Mutating a nanobody against a Rap1a immunity protein domain

The starting design was a 118-residue nanobody set against a largely helical surface of a Rap1a immunity protein domain-containing protein from Betaproteobacteria. All structures and binding effects here are model predictions, not experimental findings.

Target sequence: MRRLILALALLTSGVAVAADSSTFQLRNADDLVVACSVPQDHALYANATGFCHGLLVGAYSYYNATVSAENRFICTPTPVPTRAKVMNEFVAWAKSRPQYMNDPPLDALFRYLAETYPCRK

Starting nanobody: QVQLVETGGGLVQPGGSLKLSCAASGSRFTLAKTGWYRQAPGKQRELVATMVYDRPIKSEDSVKGRFTISRDNAKNTVYLQMNSLKPEDTAVYYCNAFRPLPPPEDYWGQGTQVTVSS

Computed backbone of the complex, before any changes:
């Protein structure tokens, strides 16, 4: 019974690596990392990838529309990186930083963006 | 919702040191951009130092090498270590923080007095 995770029951151990429907609730930054790193052969790949890239676009578009110039701390480089490049590198960045995985998802994402795409003079 | 409280100000002799603290409360999101400003009597408020997350990004030329900004994420607190204090450093010191999401907001503390005199 404890190992009947195949069905719709979310029970134990070992399932935390694979995405399921609870992952898209984005309870923490770890859920975002999981959603953005779903392998291509996973049943949820298209959904997870679309969700991951949509979150980046939505969050950054809101930031660009609402954050004043004097408060900006993330600046888009030239040329503009692809969504896949940004989120794949975010996943790689996050895997070496477990201290951020219990943070809100967008805190972790924006920390990565600020480190990687800082505003220069 | 977010509140910033500065502590650590006071009276100190020239050449002395002080460490200012700015404790943040009430935010679900990490404060992304933080900084210290100061205002001397009859003068405009000026930037002292800023940082983005854990990275210091700018400090005013007159405090370079003497003042160091830092933060402790576990305590949600930002610090300003002030060494080799001069009478010209006398001012009210304000903590500033910016939360980018949602909604983007600037927060200011009420200030702490630093007085450098014999």

Numbering runs sequentially along each chain, with no antibody scheme. The nanobody's CDR3 lay across the target's Y62, Y63, T66, V67, N71, F73, L106 and F110. CDR2 met the target's F73, F110, R111 and A114, while CDR1 reached its E70, F73, P104 and D107. All mutations were in the nanobody, and each trial was built on and compared with the current lead, the best design up to that point.

Trial 1. T30R changed a CDR1 threonine whose backbone hydrogen-bonded to target D107. Predicted affinity was about the same, and the starting design stayed. The arginine formed a salt bridge with target D103 but sat near the positive target R111, so attraction and repulsion may have cancelled.

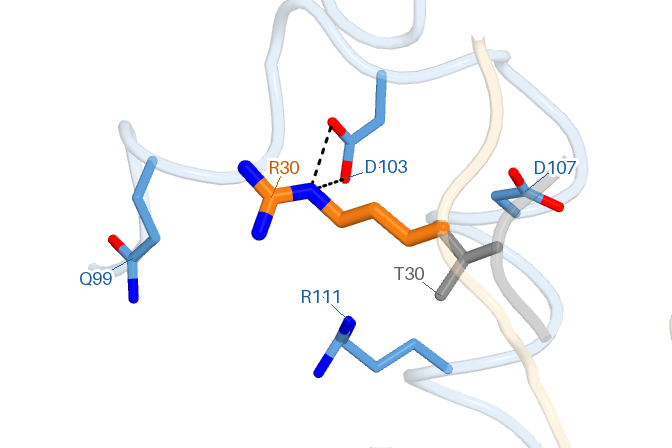
T30R near target D103, D107 and R111, with the old side chain gray, the new one orange and target residues blue. In every panel, a dashed line is a polar contact in that particular model; the discussion ignores those that don't recur across predictions.

Trial 2. D54E lengthened a CDR2 acid that formed a salt bridge with target R111. The variant was a better predicted binder and became the current lead. Glutamate made the same salt bridge, so the contacts alone did not explain the gain.

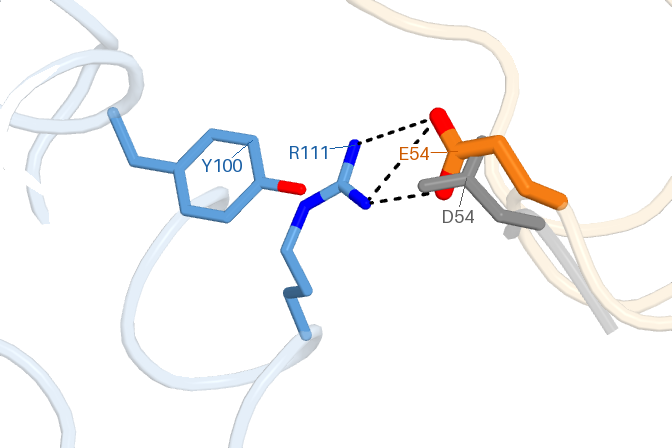
D54E beside target Y100 and R111.

Trial 3. Y53Q/L101Q/D106Q put glutamine at three sites. In CDR2, Y53 had rested against target F110, R111 and A114 and bonded to the R111 backbone. In CDR3, L101 had touched target Y62, L106 and F110, while D106 grazed target N71. The combination was expected to hurt and was dropped. Q53 hydrogen-bonded to R111 but left F110 and A114, Q101 lost Y62 and bonded to target D107, and Q106 still only grazed N71. Polar amides probably covered this hydrophobic surface less well, though no single mutation could be blamed.

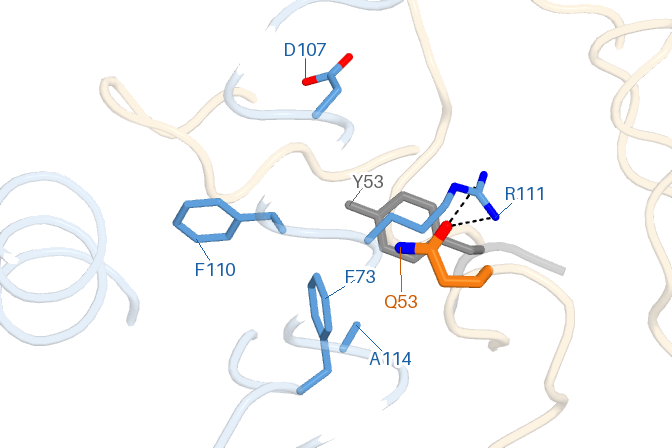
Y53Q among target F73, D107, F110, R111 and A114.

Trial 4. K33N shortened a CDR1 lysine that bonded to the backbone of target E70 and leaned on target F73. Predicted affinity was lower, so lysine stayed. Asparagine kept the F73 contact but bonded to the backbone of target N71 instead, suggesting that the link to E70 was the more useful one.

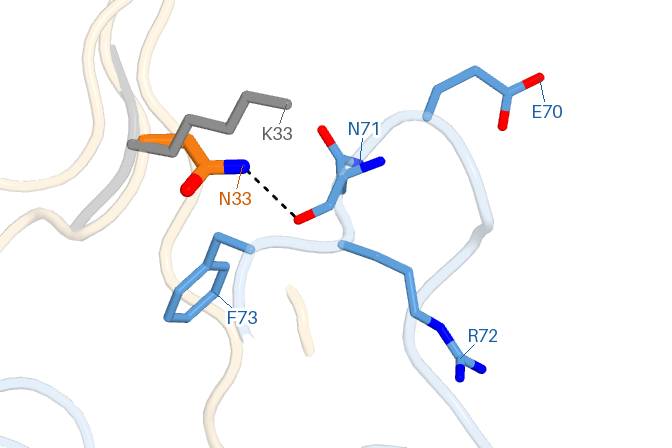
K33N next to target E70, N71 and F73.

Trial 5. P104D replaced a CDR3 proline lying against target Y62 and T66. The prediction hardly moved, and the mutation was not kept. Aspartate hydrogen-bonded to T66, which may have offset the lost nonpolar contact.

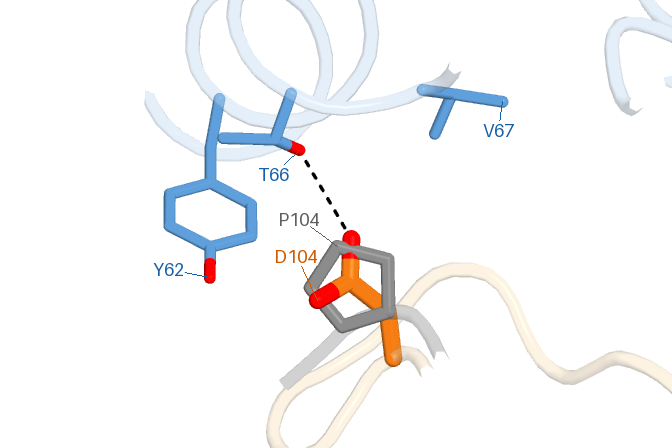
P104D near target Y62, T66 and V67.

Trial 6. T30S/P100L/D106N altered CDR1 and CDR3 together. T30 had been only loosely in touch with target D107 and R111, as had D106 with target N71, while P100 sat against target Y63, F73 and F110. The variant was superior by the score, and all three mutations were carried forward. S30 hydrogen-bonded to D107 and R111, L100 lay against Y63 and F110, and N106 bonded to N71, although the nanobody's Y53 lost its bond to the R111 backbone. Leucine plausibly suited the aromatic patch, and asparagine removed a negative charge that had started out near target E70. Their separate effects were not resolved.

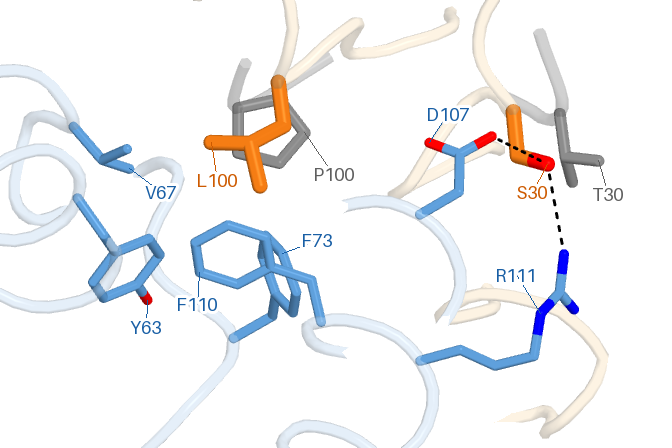
P100L and T30S with target Y63, F73, D107, F110 and R111.

Trial 7. R28V/L100Y/N106H replaced a CDR1 arginine that skimmed target P104, the leucine against target Y63 and F110, and the asparagine bonded to target N71. This made a poorer predicted binder and was discarded. V28 had no lasting contact, and H106 kept the N71 bond. The new tyrosine traded Y63 for target F73 and bonded to target D107 and the L106 backbone. Nearby, the nanobody's F98 lost F73 and its L101 lost L106. The bulky ring may have displaced its neighbours, but it was never tested alone.

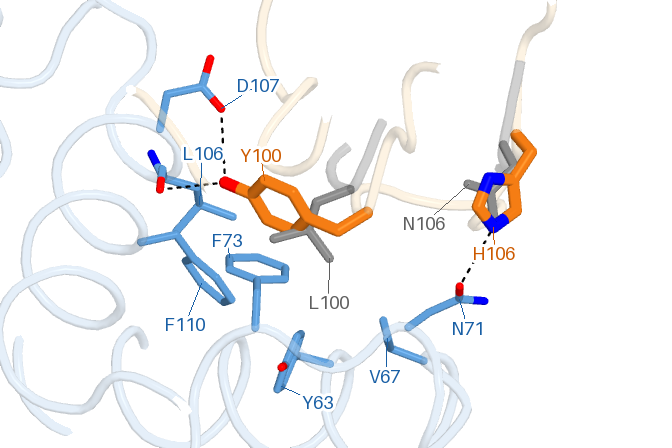
L100Y and N106H with target Y63, N71, F73, L106, D107 and F110.

Trial 8. E54D restored the original acid in place of the glutamate paired with target R111. Predicted affinity was essentially unchanged, and E54 stayed. Aspartate kept the salt bridge and added a hydrogen bond to target Y100. Glutamate's earlier advantage evidently did not hold in every background.

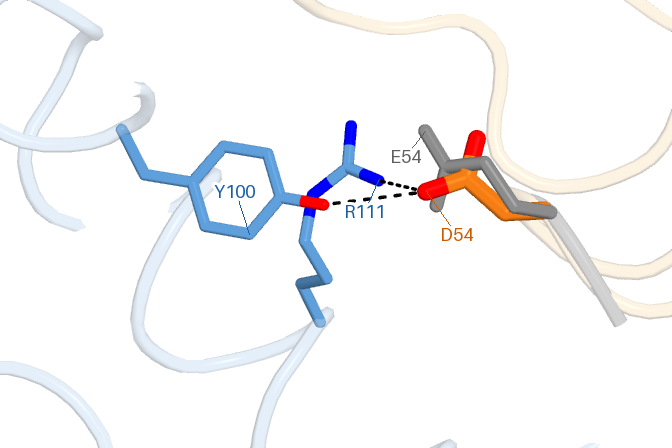
E54D beside target Y100 and R111.

Trial 9. F98L removed a CDR3 ring that nestled against target V67, N71 and F73. The mutation was expected to hurt and was rejected. Leucine held no consistent target contact. Elsewhere in the nanobody, F29 lost target P104, K33 lost F73 and L100 lost target Y63. The ring probably both filled its own site and steadied the surrounding loops.

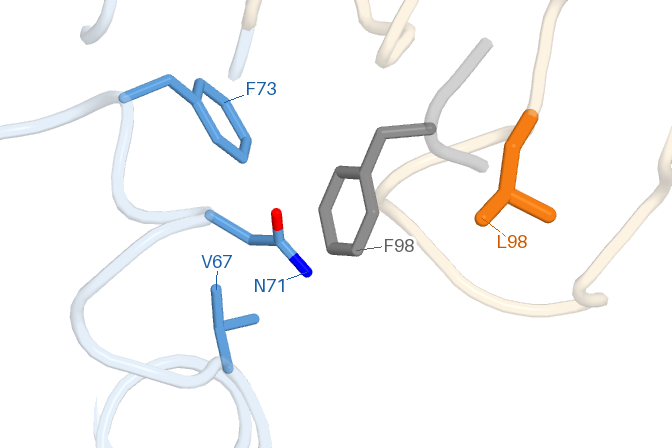
F98L facing target V67, N71 and F73.

Trial 10. P102E put an acid in place of a CDR3 proline that only brushed target Y62. The two designs were about level by the score, so proline remained. Glutamate found no regular partner and probably faced solvent. The nanobody's R55 gained a bond to the backbone of target A114, with no evident net benefit.

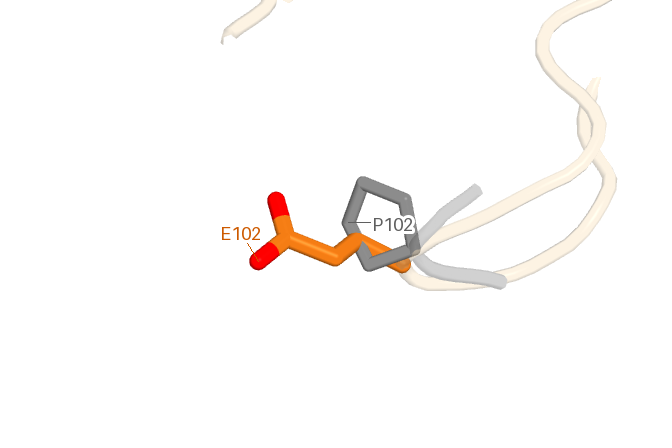
P102E, with no target residue close enough to be drawn.

Trial 11. R28P changed the CDR1 arginine at the fringe of target P104. It was expected neither to help nor to hurt, and was left behind. Proline made only glancing contact with target P104 and D107, consistent with a peripheral position.

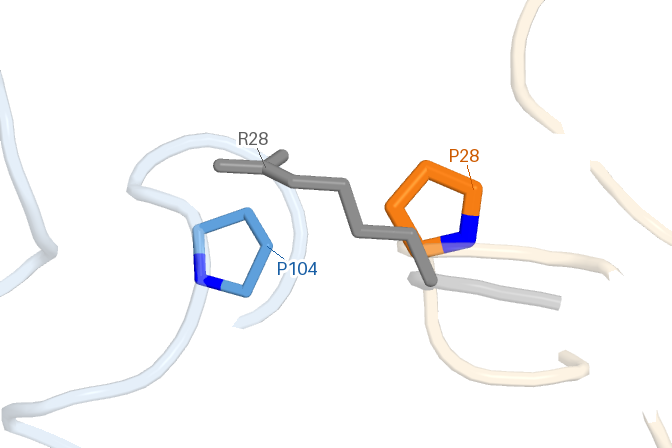
R28P near target P104.

Trial 12. E54W exchanged the acid paired with target R111 for a large aromatic residue. Predicted affinity was far lower, and E54 was retained. Tryptophan lay against R111 but could not form the salt bridge, and the nanobody's P104 lost contact with target V67. Since both acids had worked here, the missing charge was the likeliest cause, perhaps compounded by bulk.

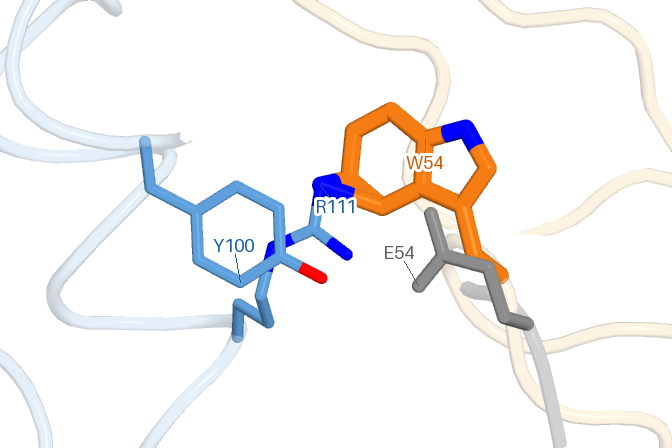
E54W beside target Y100 and R111.

Trial 13. A32P/P103S changed a CDR1 alanine against target F73 and a CDR3 proline in faint contact with target Y62. The pair was expected to help and gave the new current lead. P32 still touched F73, and S103 remained marginal. Elsewhere, the nanobody's Y53 regained its bond to the target R111 backbone and P102 bonded to Y62 through its own backbone, while S30 lost its R111 bond and P104 lost target V67. The gain may have come from subtly altered loop shapes, with neither mutation isolated.

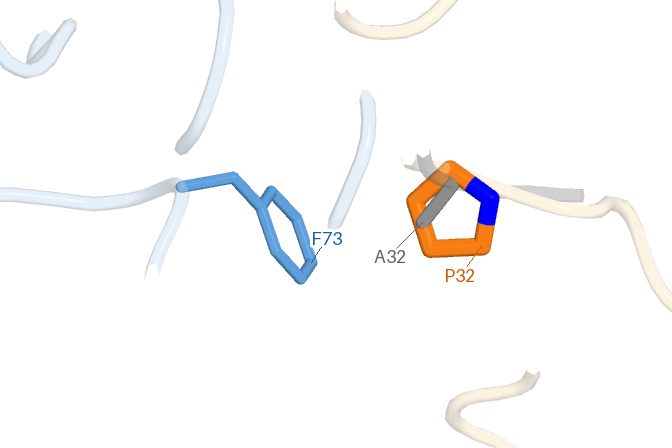
A32P against target F73.

Trial 14. F29N/F98L/P104E replaced three nanobody residues: F29 against target P104 and D107, F98 against target V67, N71 and F73, and the proline against target T66. The result was inferior by the score and was set aside. N29 kept only D107, L98 lost V67, and the nanobody's Y53 lost F73. E104 reached V67 and hydrogen-bonded to target S68 and N71. F98L had already been unfavorable alone, so it probably contributed, leaving the other two mutations hard to judge.

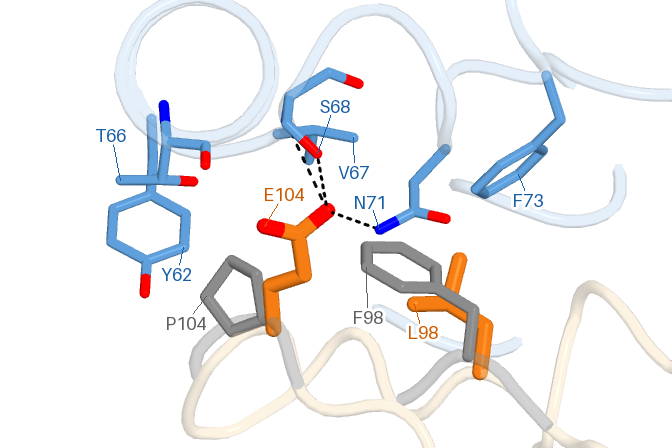
P104E and F98L with target T66, V67, S68, N71 and F73.

Trial 15. F29Y added a hydroxyl to the CDR1 ring resting on target P104 and D107. Predicted affinity held steady, and phenylalanine stayed. Tyrosine made the same contacts, suggesting that the hydroxyl was tolerated but added little.

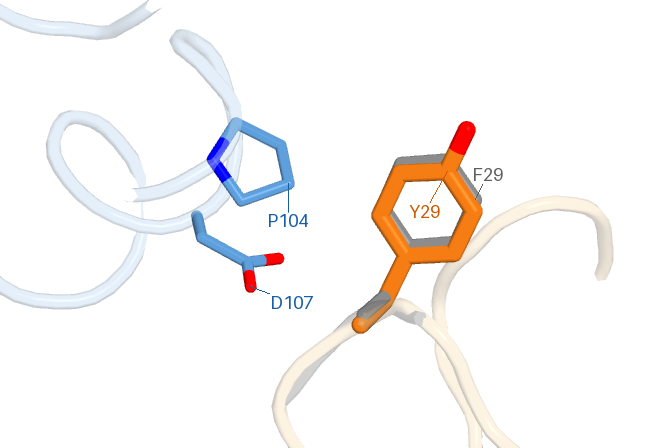
F29Y against target P104 and D107.

Trial 16. P104D was tried again, with the nanobody's proline now touching only target T66. This time it gave a poorer predicted binder and was not adopted. Aspartate still touched T66 but lacked the hydrogen bond seen in trial 5. It may therefore have given up proline's rigidity without compensation.

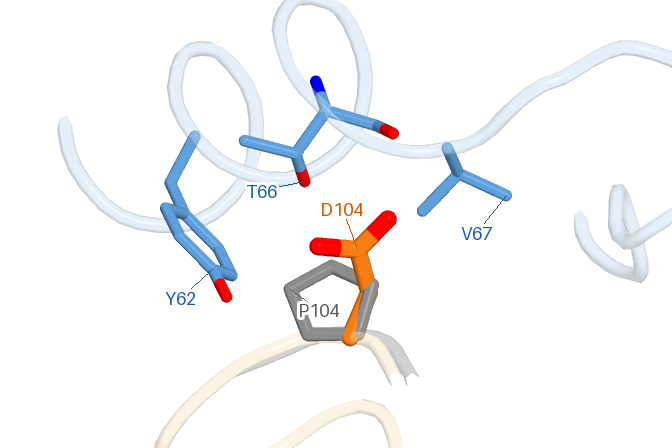
P104D near target Y62, T66 and V67.

Trial 17. P32L/K33R enlarged two CDR1 residues that touched target F73, with K33 also bonded to the target E70 backbone. Predicted affinity fell, and the current lead stood. L32 lost steady contact, while R33 kept F73 but bonded to target N71 instead of E70, echoing K33N. The loop apparently shifted: the nanobody's R28 gained a salt bridge to target D103, but F29 lost target P104 and D107, and S30 lost its backbone bond to D107. The two mutations could not be separated.

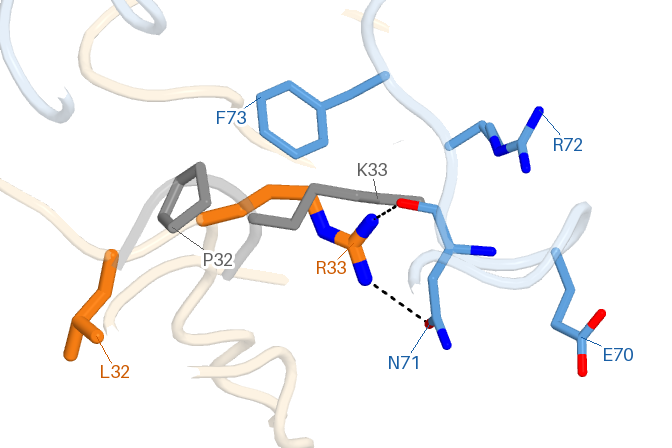
K33R and P32L with target E70, N71 and F73.

The overall best was the design from trial 13, carrying T30S/A32P/D54E/P100L/P103S/D106N. It was a far better predicted binder than the start, and its interface was modelled with confidence.

Final nanobody: QVQLVETGGGLVQPGGSLKLSCAASGSRFSLPKTGWYRQAPGKQRELVATMVYERPIKSEDSVKGRFTISRDNAKNTVYLQMNSLKPEDTAVYYCNAFRLLPSPENYWGQGTQVTVSS

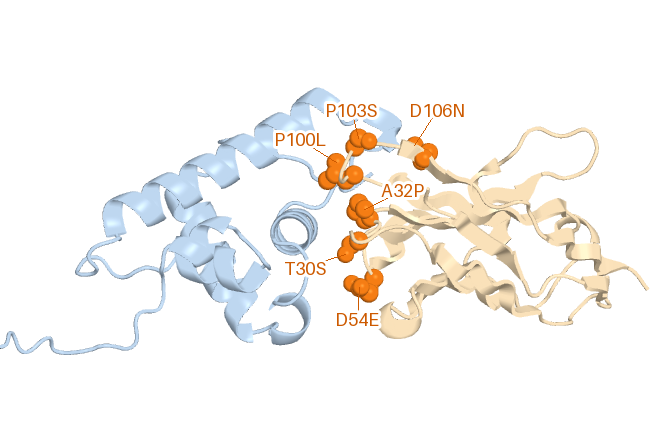
The final complex, with the target pale blue, the nanobody pale orange and side chains that differ from the start as orange spheres.

The predictions favored a binder that covered the target's hydrophobic surface around Y63, V67, F73, L106 and F110. In the nanobody, that meant phenylalanine at 98, supported by Y53, L100, L101 and V52, although those four were never varied alone. Around this core, they favored an acid at 54 for target R111 and lysine at 33 for the target E70 backbone. Either phenylalanine or tyrosine served at 29, and proline was the safer choice at 104. The small polar S30 and N106, facing target D107 and N71, were supported only in combination, as were P32 and S103. Positions 28 and 102 tolerated the single mutations tried.

The predictions argued against replacing the acid at 54 with a bulky neutral residue, shrinking the ring at 98 or shortening K33. They also disfavored trading hydrophobic coverage for polar contacts, since several variants gained new hydrogen bonds and were still poorer predicted binders.